Interviewer: The target is glutamyl-tRNA amidotransferase.

Target sequence: MSLKDRLRDDSIAHLKAGNELEKTTLRNILSAIGTKEKSGKNPSELNDQDVENLLRKEVGNREETAGLAAKDGRTELAERELAEAAFISTYLPKMLDEAQAQDIVERIMAELAADHDLTMKDMGQAMKLVGAEIAGRFDGKAVSQMVRAKLG

Starting minibinder: SPSSLRRPPPGTRAGRRWERRQAEAIGQKEDAQQQQRRLGIRFDAAASDPGKAEKARRLAREMRAVERELRRLTRLLRELA

All structures and binding outcomes here are computed, not measured.

Would the binder mutations Q34H, Q35S and A45F likely compromise its hold on the target?

Designer: Yes, likely severely. In the starting design, Q34 grazes target T24, Q35 has no steady partner, and A45 rests against target L68. This candidate cannot be placed reliably, so no single mutation can be blamed.

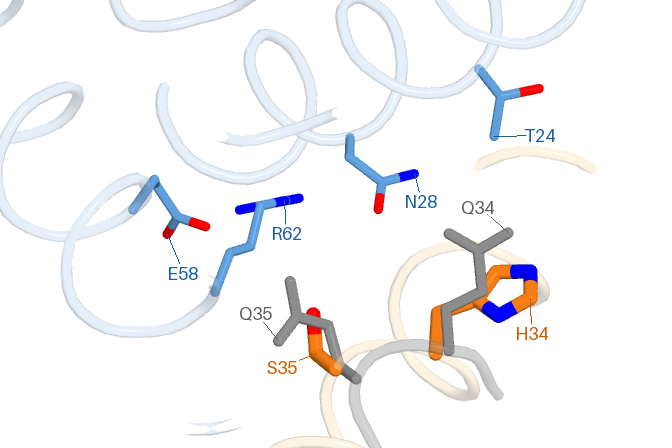
Q34H and Q35S near target T24, N28, E58 and R62, with old side chains gray, new ones orange and target residues blue. Only one of the repeated predictions is pictured each time, with dashes for its possible hydrogen bonds; only those that persist from model to model count as bonds in the text.

Interviewer: True or false: relative to the parent, still the starting design, Q35H, I41W and K55N would favor binding.

Designer: False; they are predicted to disfavor it strongly. Binder I41 packs against target T65 and L68, and binder K55 pairs with target E64. Added bulk or the lost charge could matter, but the candidate's placement is too uncertain to tell.

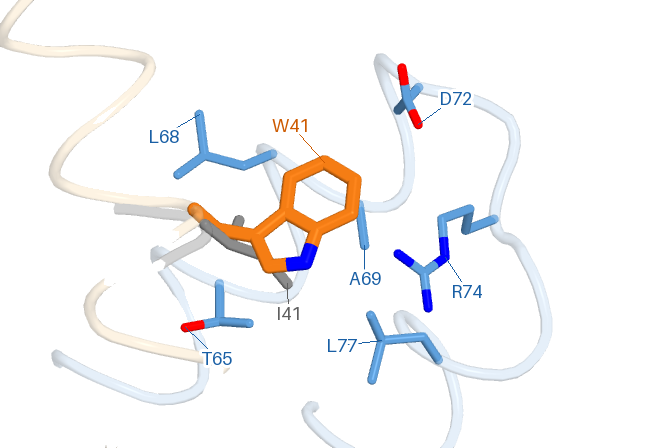
I41W near target T65, L68 and L77.

Interviewer: Suppose R38V and R42N were introduced. What would happen to binding?

Designer: It would probably weaken greatly. Binder R38 forms salt bridges with target E81 and E84, while binder R42 bridges to target E64 and hydrogen-bonds to N61. Both replacements are shorter and uncharged, which may explain why no dependable complex emerges.

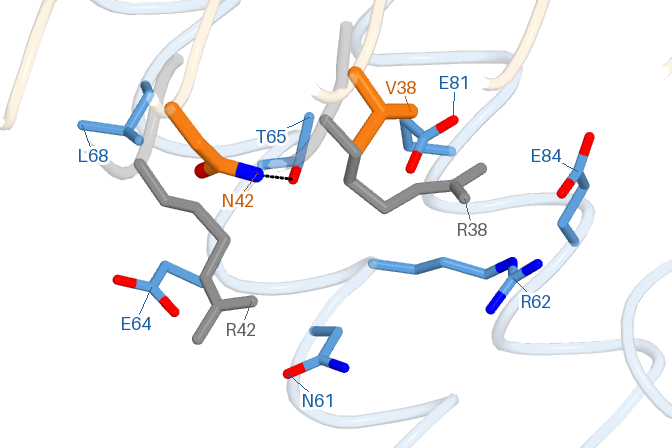
R38V and R42N near target N61, E64, E81 and E84.

Interviewer: How does the Q28Y, D31A, A65D candidate fare against the parent?

Designer: It fares better in the prediction and becomes the parent. Binder Y28 lies against target R27 and S31, where glutamine had no steady contact. Binder A31 keeps the packing on target R27 and N28, although the salt bridges from binder positions 30 and 31 to R27 disappear. Binder D65 has no steady partner. Added packing may outweigh the lost charge pairs.

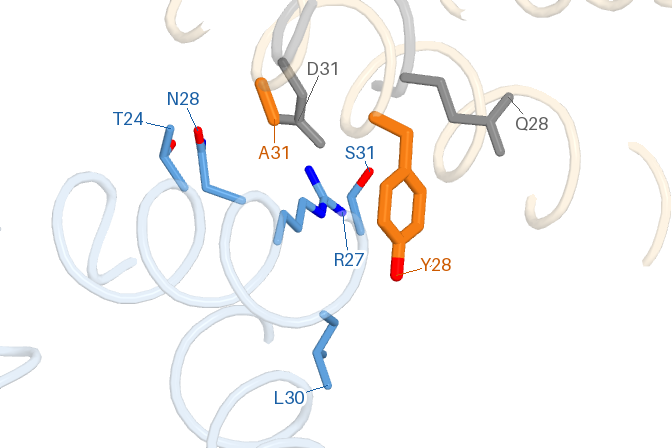
D31A and Q28Y beside target R27, N28 and S31.

Interviewer: Rate S4N with R42L as positive, negative or null for affinity.

Designer: Positive, most likely, and both carry forward. Binder position 4 stays out of contact. L42 gives up arginine's hydrogen bond and salt bridge but packs against target N61, E64 and now T65, suggesting that a nonpolar side chain fits here. Elsewhere, binder Q35 gains a hydrogen bond to target E58, binder E62 pairs with target K57, and binder D65 meets target T35.

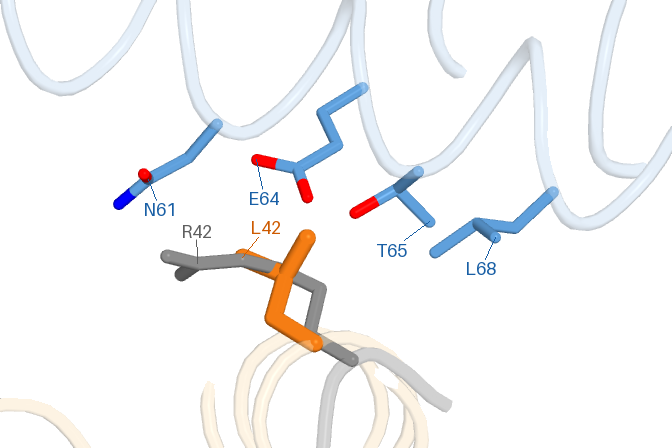
R42L beside target N61, E64 and T65.

Interviewer: True or false: Y28R, I41S and R72K strengthen binding.

Designer: False; predicted binding is essentially unchanged, so the parent stays. Binder positions 28 and 41 lose their packing, and position 72 no longer sits by target K38, a like charge. The binder docks differently, so this does not show that the packing is dispensable in the parent's arrangement.

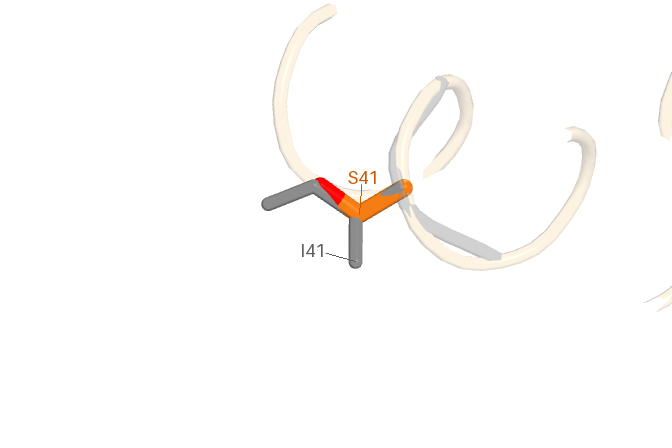
I41S, with the old binder laid onto the new pose and no target residue close enough to draw.

Interviewer: Would D65G and R72N likely compromise the hold?

Designer: Unlikely; it probably stays the same, and neither is kept. Binder G65 loses the contact with target T35, while N72 removes the positive charge near target K38. Binder E69 gains a hydrogen bond to target S31, but binder E62 nears the like-charged target E58. These effects may cancel or simply be small.

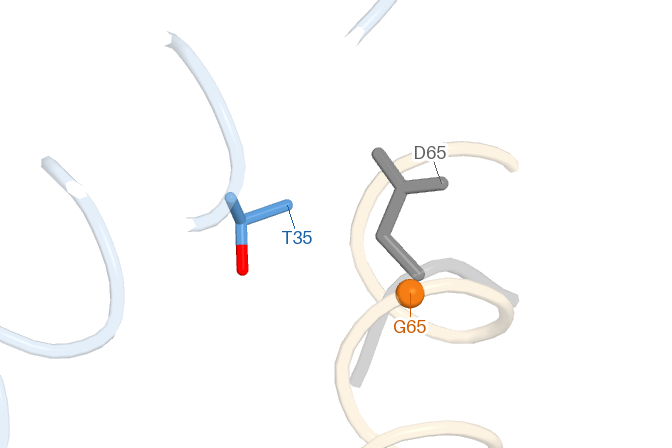
D65G beside target T35.

Interviewer: True or false: relative to the parent, L39H and E62Q would favor binding.

Designer: False; binding is expected to be unaffected, and the parent stands. The binder loses L39's light touch on target N61 and E62's salt bridge with target K57, so neither seems essential.

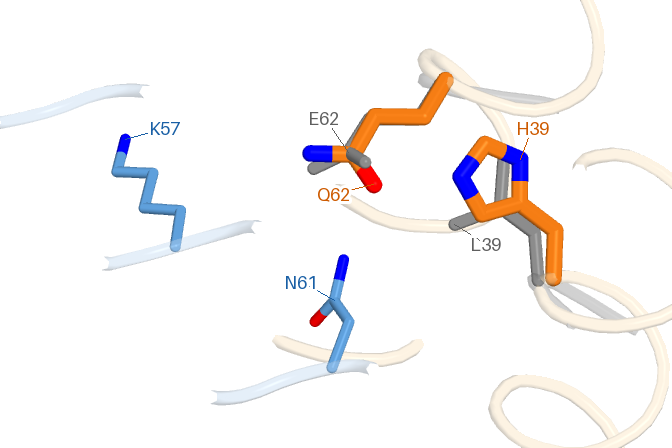
E62Q and L39H near target K57 and N61.

Interviewer: Suppose L42A, K55G and R72K were introduced. What would happen?

Designer: Binding would probably weaken sharply, and the model finds no convincing placement. Alanine has little to offer target N61, E64 and T65, and glycine cannot pair with E64 and may loosen the binder's second helix. R72K also appeared in a neutral candidate, making the other mutations likelier causes.

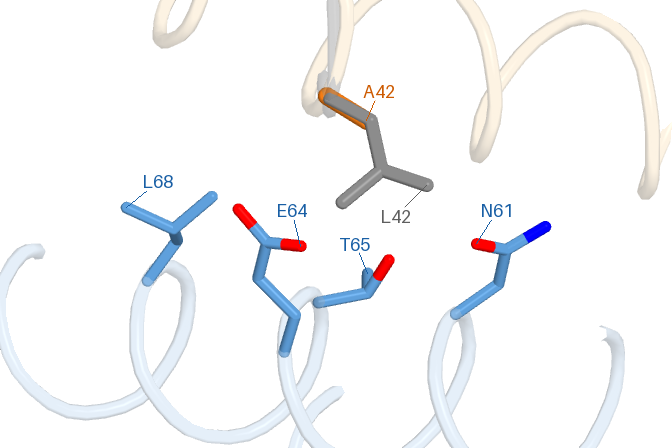
L42A, laid onto the earlier design's pose, near target N61, E64 and T65.

Interviewer: How does the E24S, Q34R, E69L candidate compare?

Designer: It is predicted to fare better and becomes the parent. Binder Q34 only brushed the target, whereas R34 forms salt bridges with target E81 and E84 and packs against R80 despite their shared charge. Binder S24 and L69 merely graze target R27 and S31, respectively, and binder Y28 loses its S31 contact. The new bridges are the plausible source of the gain, though R34 is not tested alone.

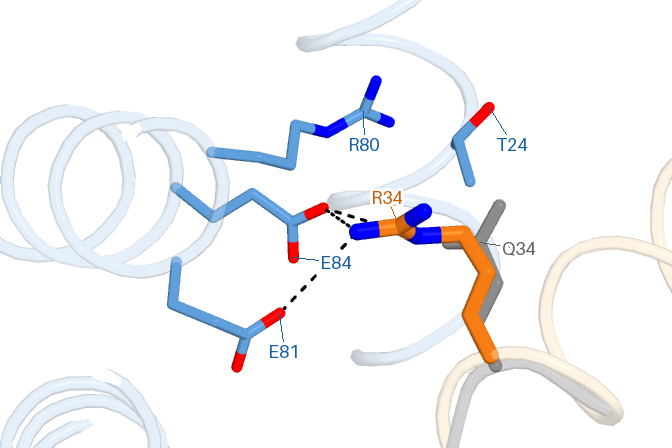
Q34R beside target R80, E81 and E84.

Interviewer: Rate R34N, A45L and D65N for affinity.

Designer: Strongly negative, most likely. Binder N34 trades the salt bridges for hydrogen bonds to target N28 and E84. Binder L45 still meets target L68, but N65 only skims the target. The binder shifts, and its R38 loses packing against target R62 and T65. Neutral hydrogen bonds may be a poor substitute for the charge pairs.

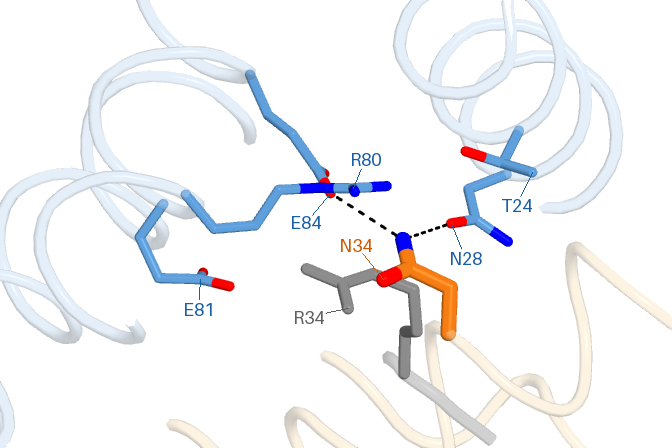
R34N near target N28, E81 and E84.

Interviewer: True or false: Y28E, A31N and R34Y strengthen binding.

Designer: False; predicted binding gets much weaker. Binder E28 hardly reaches target R27, and N31 loses alanine's packing there and its backbone hydrogen bond to target N28. Binder Y34 packs and hydrogen-bonds with target R80 but makes no bridges to the glutamates, again suggesting that charge matters at this position.

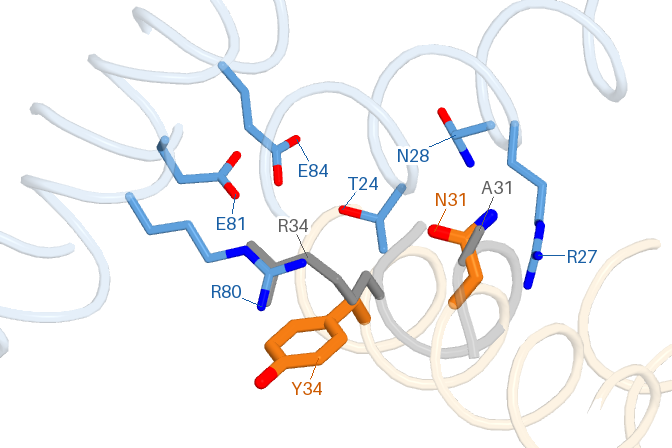
R34Y and A31N near target R27, N28, R80, E81 and E84.

Interviewer: Would R38N, L42A and E62Y likely compromise the hold?

Designer: Yes, likely by a wide margin. The binder settles differently, with all three positions out of steady contact. Removing E62's bridge was tolerated earlier, so I suspect the loss of R38's salt bridges and L42's packing.

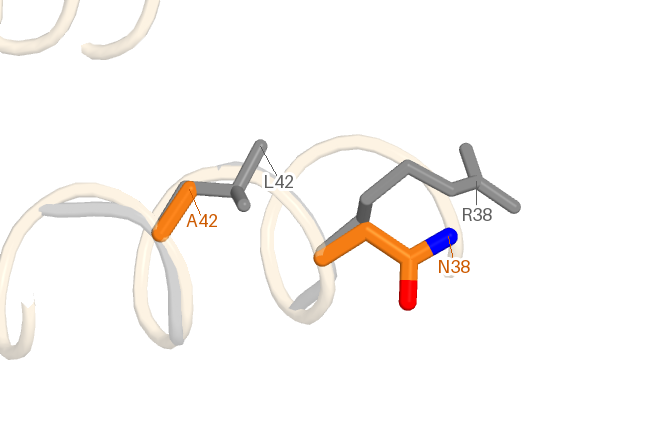
R38N and L42A, with the old binder laid onto the new pose and no target residue within drawing range.

Interviewer: True or false: relative to the parent, R34K, R38E and A45R would favor binding.

Designer: False; they would probably disfavor it. The binder adopts another orientation in which none of these positions holds a contact. In the parent's arrangement, binder E38 would face target E81 and E84, and a long, charged R45 would meet target L68, both plausible mismatches.

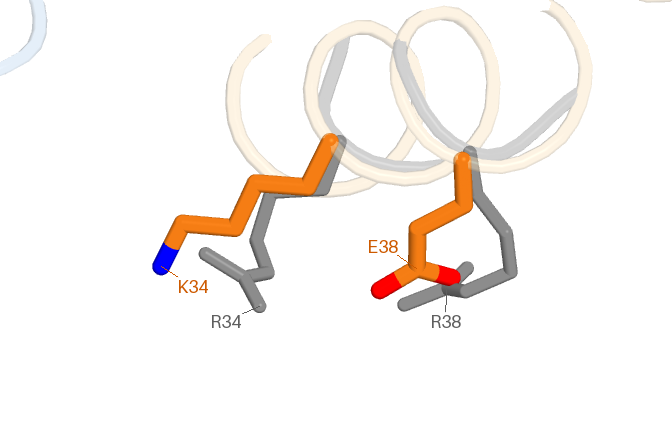
R38E and R34K, with the old binder laid onto the new pose and no target residue near enough to show.

Interviewer: Suppose R34K, R38K and L42Y were introduced. What then?

Designer: Binding would probably fall steeply, with no trustworthy complex predicted. Lysine keeps the charge but lacks arginine's broad hydrogen-bonding group for engaging target E81 and E84. Tyrosine might also crowd the patch that binder L42 covers, and these explanations cannot be separated.

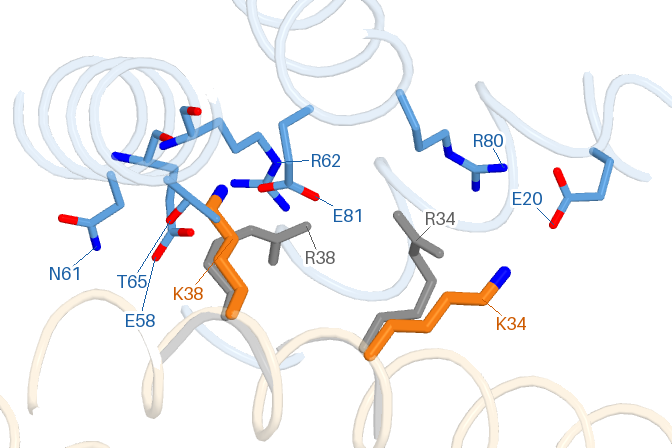
R38K and R34K, laid onto the earlier design's pose, near target R62, R80 and E81.

Interviewer: How does the Y28P, R38N candidate fare?

Designer: Far worse, by prediction. Binder N38 hydrogen-bonds to target E81 but loses arginine's salt bridges and its packing against target N61, R62 and T65. Binder P28 abandons target R27, just brushes S31 and may distort the first helix.

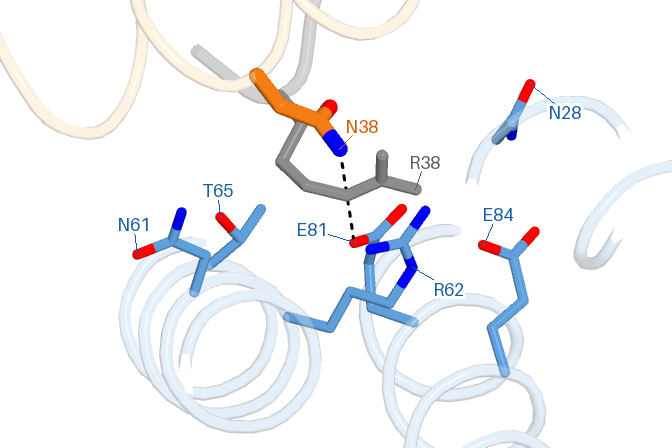
R38N near target N61, R62, T65, E81 and E84.

Interviewer: Which design is best overall?

Designer: The parent carrying S4N, E24S, Q28Y, D31A, Q34R, R42L, A65D and E69L. It is predicted to bind far better than the start, with a confidently modelled interface.

Final sequence: SPSNLRRPPPGTRAGRRWERRQASAIGYKEAAQRQQRRLGILFDAAASDPGKAEKARRLAREMRDVERLLRRLTRLLRELA

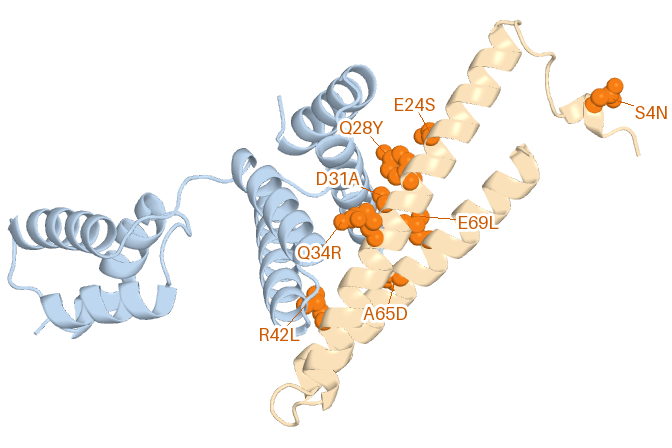
The whole final complex, with the target pale blue, the binder pale orange and side chains that differ from the start as orange spheres.

Interviewer: What does this target want from a binder?

Designer: The predictions favor a first helix that presents arginines at 34 and 38 to target E81 and E84. They favor nonpolar binder residues I41, L42 and A45 across the target patch of N61, E64, T65 and L68, with an aromatic Y28 and a small A31 at target R27 and N28. Binder Q35 and K55 add polar links to target E58 and E64, while the contacts from binder 62 and 65 appear optional.

The predictions argue against replacing either arginine, even with lysine, against alanine or tyrosine at 42, and against proline at 28. Because mutations always come in groups here, each single-position preference remains an inference.